Interviewer: The site includes a phenylalanine on one of the target's helices, offering a greasy ring to a binder. What protein is this?

Designer: An HPr family phosphocarrier protein from Oscillospiraceae, and the binder is a nanobody. All the structures and binding effects here come from computer prediction, with no laboratory measurement behind them.

Interviewer: The target sequence is: MTHVKVFFKSANDIKLFIHKLSGYDAAATIGDPENRVNAKSIIGIFSQDLSKPLTLNIDCDHCPEVLDDISEFIVKEDDR

The starting nanobody is: QVQLQESGGGLVQAGGSLRLSCAASRSISSFSGMNWYRQPPGMQRELVATIFIGGSTNYADSVKGRFTISRDRARNTVYLQMNSLKPEDTGVYYCNAEEIPFDSLDSPDYWGQGTQVTVSS

Co-folded model of the target and the binder:
Amino acid sequence: MTHVKVFFKSANDIKLFIHKLSGYDAAATIGDPENRVNAKSIIGIFSQDLSKPLTLNIDCDHCPEVLDDISEFIVKEDDR
Amino acid sequence: QVQLQESGGGLVQAGGSLRLSCAASRSISSFSGMNWYRQPPGMQRELVATIFIGGSTNYADSVKGRFTISRDRARNTVYLQMNSLKPEDTGVYYCNAEEIPFDSLDSPDYWGQGTQVTVSS
Repeated sequence: MTHVKVFFKSANDIKLFIHKLSGYDAAATIGDPENRVNAKSIIGIFSQDLSKPLTLNIDCDHCPEVLDDISEFIVKEDDR
Repeated sequence: QVQLQESGGGLVQAGGSLRLSCAASRSISSFSGMNWYRQPPGMQRELVATIFIGGSTNYADSVKGRFTISRDRARNTVYLQMNSLKPEDTGVYYCNAEEIPFDSLDSPDYWGQGTQVTVSS
């Protein structure tokens, strides 16, 4: 299971994100724990609070190709 | 066919305020998001503010705390309240509306003609 934070600047970001993510078989969920939805669902994502980063969970242990494709949406914590 | 009409631009002194309006020819509840972009002189167009269909808003870092996007669904209009304006806010401001892309990446975007905002020091 892979966990990253994603942030969408506009509705076009969401469109591209779902398109890219839907090209992979791995299941994915997105959102706050209380309101987690299918990350490949347009209606589901638009139901989220899009003013802040969202937690994305991808059902894969090692999927660098997925993370690379969606990298433009990933928010990195600045630890170093 | 969707038309977007911006208004409210003009010349203002630094520290001043302007309110931009974007009137849509179709219900704004039918778009996945509506946006304000700006194009400073000699630079690329940049996203300034977004309001999503569900009401969430996002802002560029350079305008957070100074600009507010809002909407009036009954009048099919989106607003950009711009306070504490700076000379670097000068540019052409564009309204943009995004269709809900149920099965297509190529869902159309709609753009207004732009309104000039000039902030003098």

Numbering runs sequentially along each chain, without an antibody scheme, and each trial modifies the running best. Trial 1 pairs the binder mutations S32->A and P101->N. S32 in CDR1 touches that phenylalanine, target F46, and P101 in CDR3 touches target K15. What do they do to the strength of the complex?

Designer: They are predicted to strengthen it, and both carry forward. A32 still meets F46, while N101 has no lasting contact. A methyl may suit the ring better than a hydroxyl, or losing proline may relax the loop, but neither mutation is tested alone.

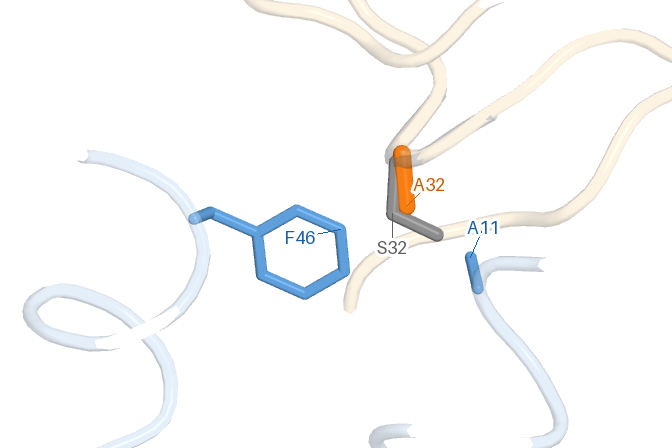
S32->A near target A11 and F46, with the old side chain gray, the new one orange and target residues blue. In every panel, a dashed line is a polar contact in that particular model; the description keeps to bonds found in a majority of the models.

Interviewer: Trial 2 is F102->S in CDR3, where the ring rests against target I42. Is this variant better, worse or the same for binding?

Designer: Worse, in the prediction. Serine has no steady hold on the target, probably being too small and polar to cover the isoleucine.

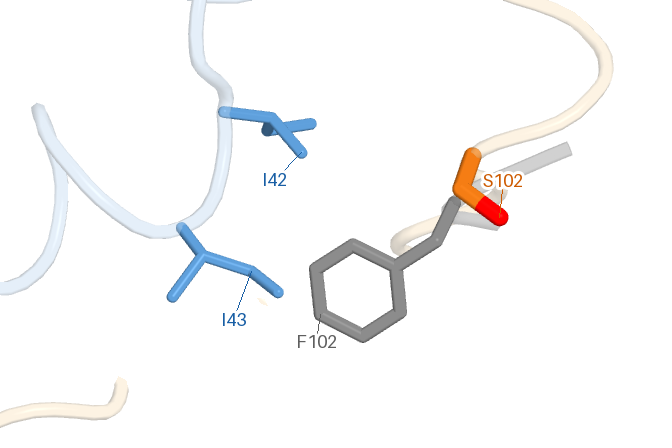
F102->S beside target I42 and I43.

Interviewer: S56 in CDR2 sits against target L50 and hydrogen bonds to its backbone. For trial 3, say whether S56->K raises binding.

Designer: It doesn't; predicted binding drops sharply. The complex has no reliable arrangement, so its contacts can't be read. A long, charged chain may not fit where serine does.

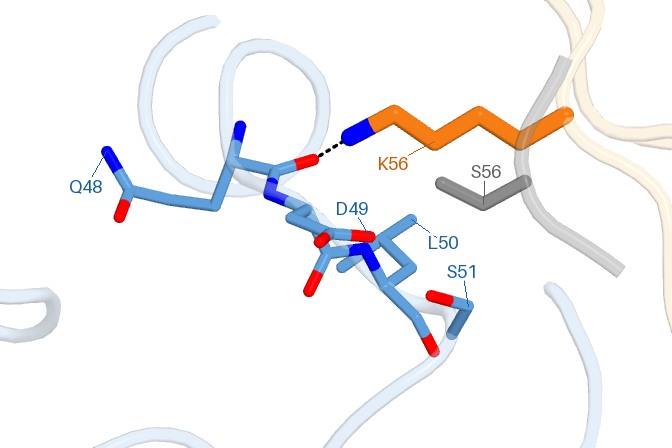
S56->K with target Q48, D49, L50 and S51.

Interviewer: Trial 4 replaces the same serine, S56->V. How does that change affinity?

Designer: It probably lowers it a great deal. Valine touches target L50 and S51 but cannot make the side-chain hydrogen bond. Binder N58 trades its backbone bond from target F8 to K9, binder F52 loses target I14, and framework L47 loses target K9. Both replacements suggest that a small hydroxyl-bearing residue seats this loop.

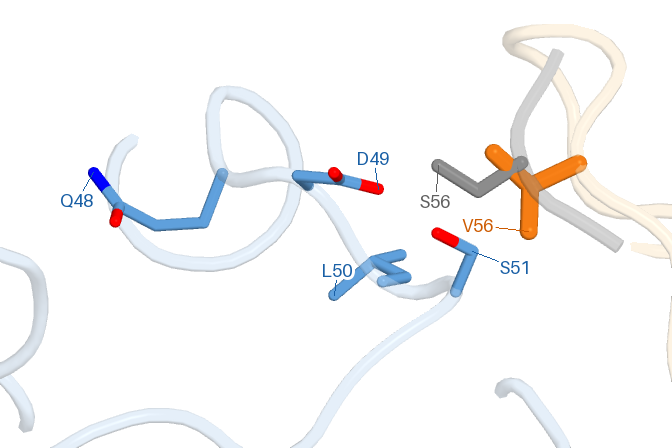
S56->V with target Q48, D49, L50 and S51.

Interviewer: Trial 5 is G54->N, at a CDR2 glycine with no regular target contact. What does it do to the complex?

Designer: It strengthens it greatly in the model, and joins the running best. N54 hydrogen bonds to the backbone of target F46 and Q48. Its amide likely satisfies exposed backbone groups, and asparagine tolerates many of the turn shapes that glycine adopts.

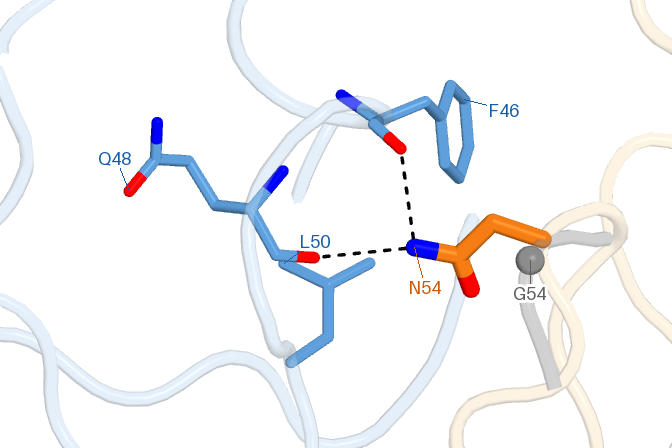
G54->N near target F46, Q48 and L50.

Interviewer: Binder F52 in CDR2 nestles among target S10, A11, I14, F46 and L50. Is F52->L, trial 6, better, worse or the same?

Designer: Far worse for predicted binding. Leucine keeps the other neighbors but loses I14, which suggests it underfills this largely hydrophobic pocket.

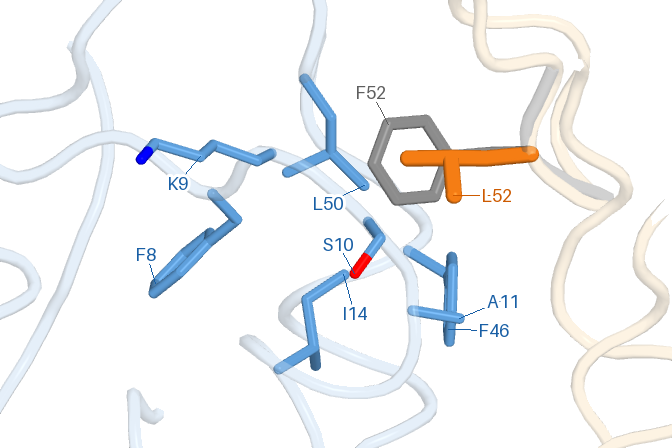
F52->L among target S10, A11, I14, F46 and L50.

Interviewer: Trial 7 combines Y59->D and D109->T. Y59 in CDR2 makes no steady contact, and D109 in CDR3 hydrogen bonds to target N12. Say whether the pair raises binding.

Designer: It doesn't; computed binding is about flat, so neither is kept. Neither new residue engages the target. Binder L105 gains a backbone hydrogen bond to target K15, while binder E98 loses a bond to target S10. The D109 bond looks dispensable, though the changes could offset each other.

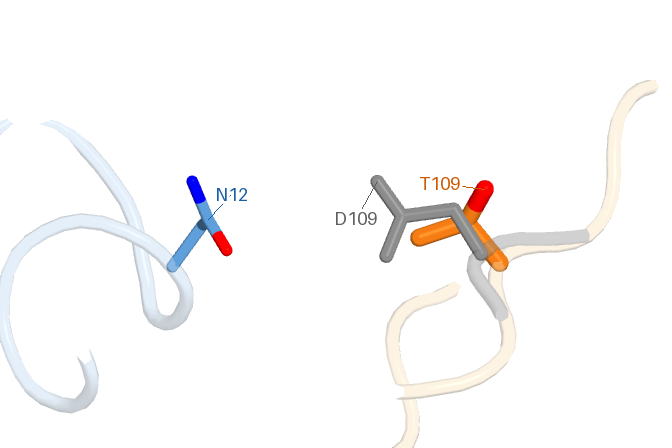
D109->T near target N12.

Interviewer: Trial 8 is I53->F, at a CDR2 residue leaning on target F46. How does affinity change?

Designer: It probably falls. The new ring still touches F46, so the contacts don't explain the loss. Isoleucine's branched shape may simply fit better.

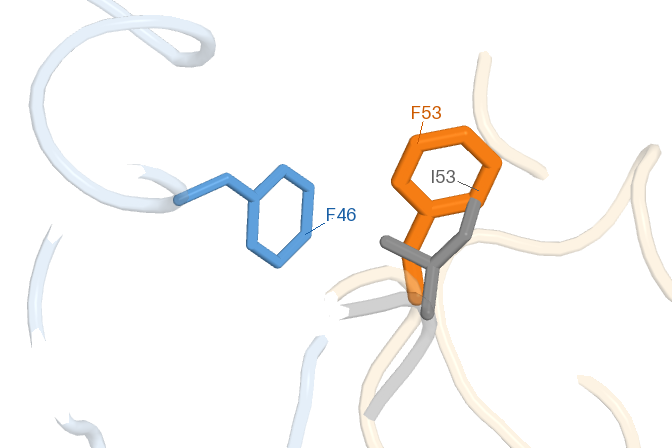
I53->F beside target F46.

Interviewer: Binder N58 lies against target F7 and hydrogen bonds to the backbone of F8 and L50. What does N58->R do to the complex in trial 9?

Designer: It is predicted to weaken it. Arginine keeps F7 but gives up those bonds, instead touching target S51 and bonding to its backbone. Its length, or its positive charge near target K9 and K52, may be a poor match.

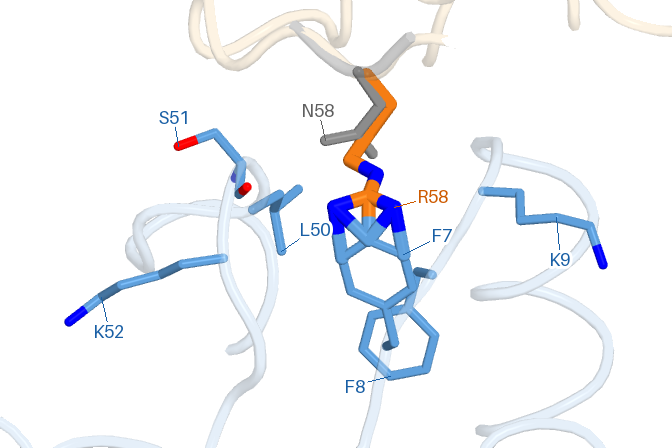
N58->R with target F7, F8, K9, L50, S51 and K52.

Interviewer: Trial 10 is D109->G, removing the side chain that bonds to target N12. Better, worse or the same?

Designer: About the same, by prediction, and it isn't kept. Glycine has no stable contact, and binder T50 picks up target S10. As with threonine here, the lost bond seems to matter little, perhaps because binder E98 also engages N12.

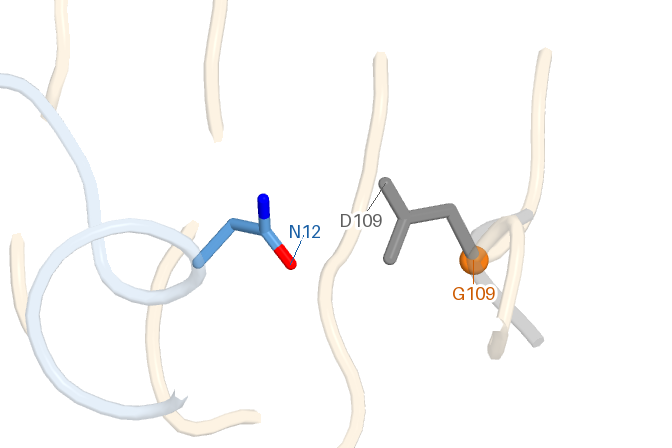
D109->G near target N12.

Interviewer: L105 in CDR3 meets target L16 and H19 in the running best. Say whether L105->A, trial 11, raises binding.

Designer: It doesn't; modelled binding is essentially level, and leucine stays. Alanine only grazes those residues, so this patch probably contributes little.

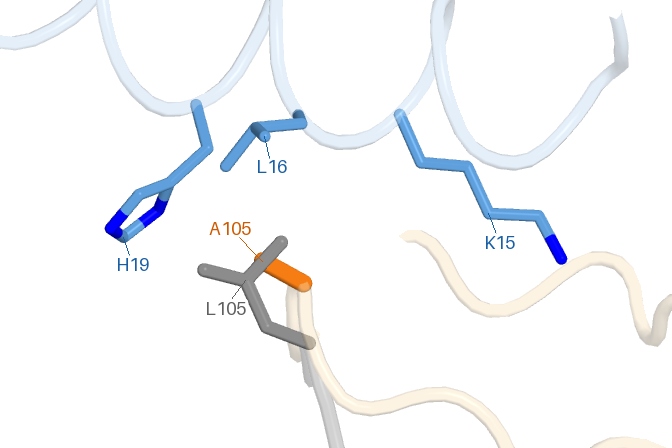
L105->A near target K15, L16 and H19.

Interviewer: Trial 12 is F52->M, in the pocket lined by target S10, A11, I14, F46 and L50. How does it change affinity?

Designer: It probably lowers it steeply. Methionine loses A11 and I14, and binder T50 loses its hydrogen bond to the backbone of target K9. A flexible chain apparently can't fill the space as a broad, rigid ring does.

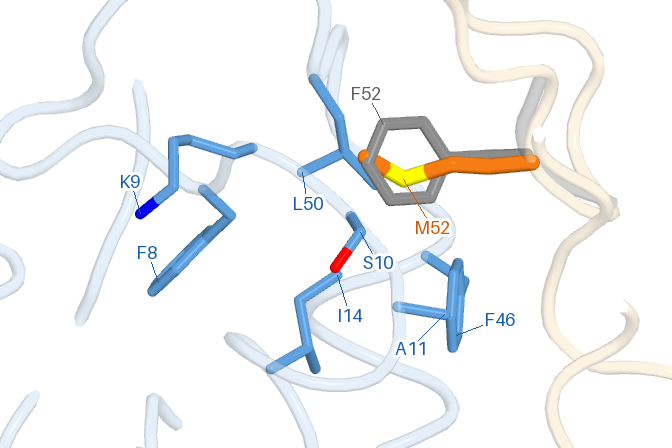
F52->M among target S10, A11, I14, F46 and L50.

Interviewer: Trial 13 is P108->S, at a CDR3 proline with no persistent target contact. What does it do to the strength of the complex?

Designer: It is expected to strengthen it, and carries forward. Serine also stays off the target, but its neighbors shift. Binder I100 gains target A11, F102 gains I43 and T50 rests against K9, while L105 leaves H19. Removing proline's constraint may let CDR3 settle onto the hydrophobic surface.

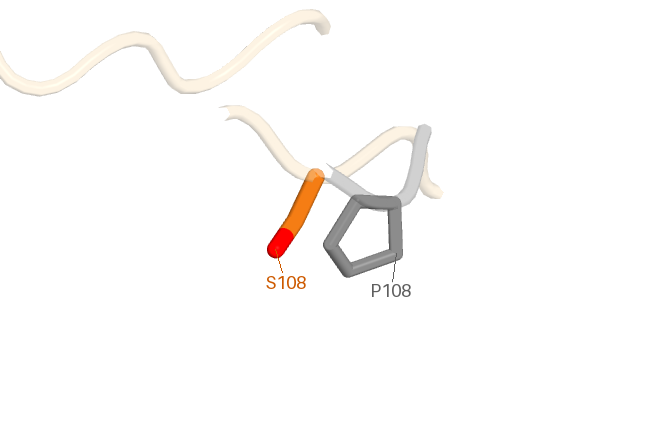
P108->S, with no target residue close enough to be drawn.

Interviewer: Trial 14 is N58->S, at the asparagine touching target F7 and bonding to the F8 and L50 backbone. Better, worse or the same?

Designer: Roughly the same in the model, so asparagine remains. Serine just brushes target F7, F8 and K9. The bonds therefore look optional, and arginine's penalty more likely reflects bulk or charge.

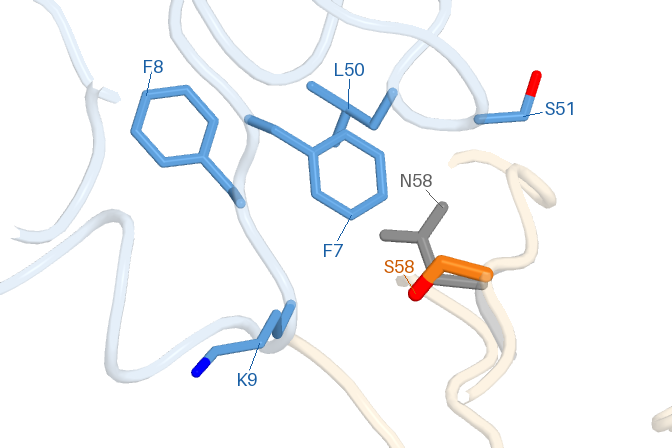
N58->S with target F7, F8, K9, L50 and S51.

Interviewer: Trial 15 combines T50->V and F102->D. T50 in CDR2 touches target K9 and bonds to its backbone, while F102 now covers target I42, I43 and F46. Say whether they raise binding.

Designer: They don't; predicted binding falls. V50 loses the bond and touches target S10, and D102 leaves the hydrophobic patch, only skimming K15. Binder I100 loses target A11 and I42, and L105 loses I18, although E99 gains a backbone bond to K15. Losing the ring is a plausible cause, given F102->S, but the effects can't be separated.

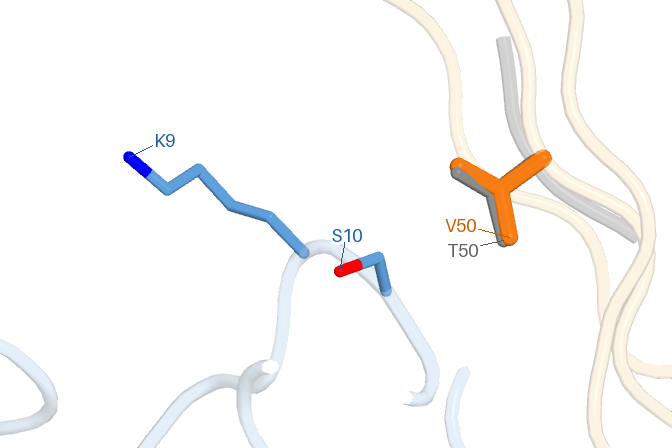
T50->V beside target K9 and S10.

Interviewer: Trial 16 is F52->I, replacing the ring that spans target S10, A11, I14, F46 and L50. How does affinity change?

Designer: It probably falls a long way. Isoleucine retains only F46 and L50. Binder A32 also loses target F46, and T50 loses both its contact and its bond with K9. Like leucine and methionine, isoleucine misses I14, so hydrophobicity without the ring's shape seems insufficient.

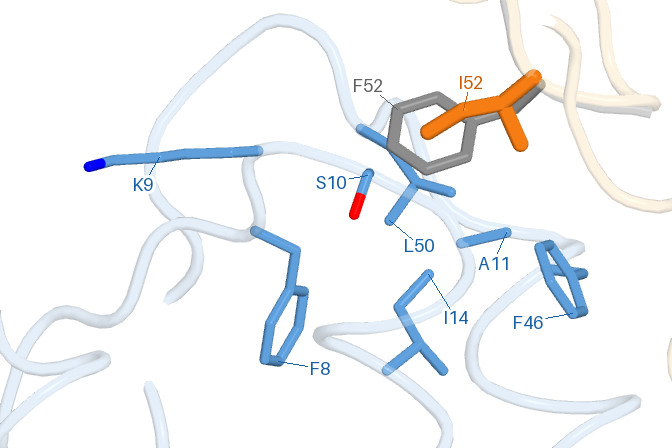
F52->I among target S10, A11, I14, F46 and L50.

Interviewer: Which design is best overall?

Designer: The one from trial 13, carrying S32->A, G54->N, P101->N and P108->S. It is predicted to bind far better than the start, with a confidently modelled interface.

Its sequence is: QVQLQESGGGLVQAGGSLRLSCAASRSISSFAGMNWYRQPPGMQRELVATIFINGSTNYADSVKGRFTISRDRARNTVYLQMNSLKPEDTGVYYCNAEEINFDSLDSSDYWGQGTQVTVSS

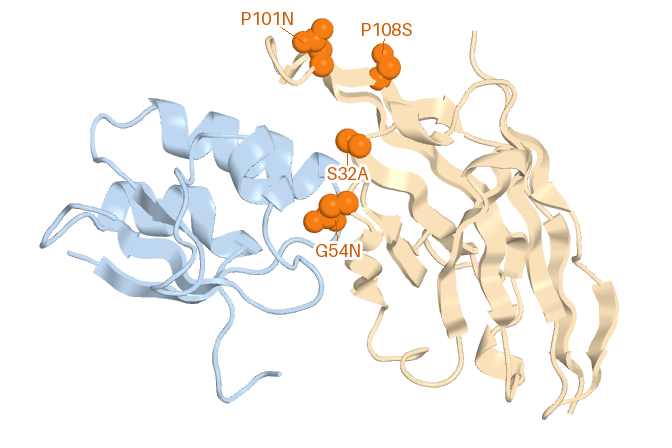
The final complex, with the target pale blue, the binder pale orange and side chains that differ from the start as orange spheres.

Interviewer: What does this target want from a binder?

Designer: The predictions favor hydrophobic cover around target F46, flanked by hydrogen bonds to the target's backbone. On the binder, that means phenylalanine at 52, reaching target I14, and another at 102, over target I42 and I43. Isoleucine at 53 and alanine at 32 also meet F46. Asparagine at 54 bonds to the backbone of target F46 and Q48, and serine at 56 to that of L50. Binder T50 and E98 hold the stretch from target K9 to N12, though neither is tested alone. Serine is preferred over proline at 108, while 105 and 109 tolerate smaller residues.

The predictions disfavor aliphatic replacements at 52, small polar residues at 102, phenylalanine at 53, lysine or valine at 56, and arginine at 58.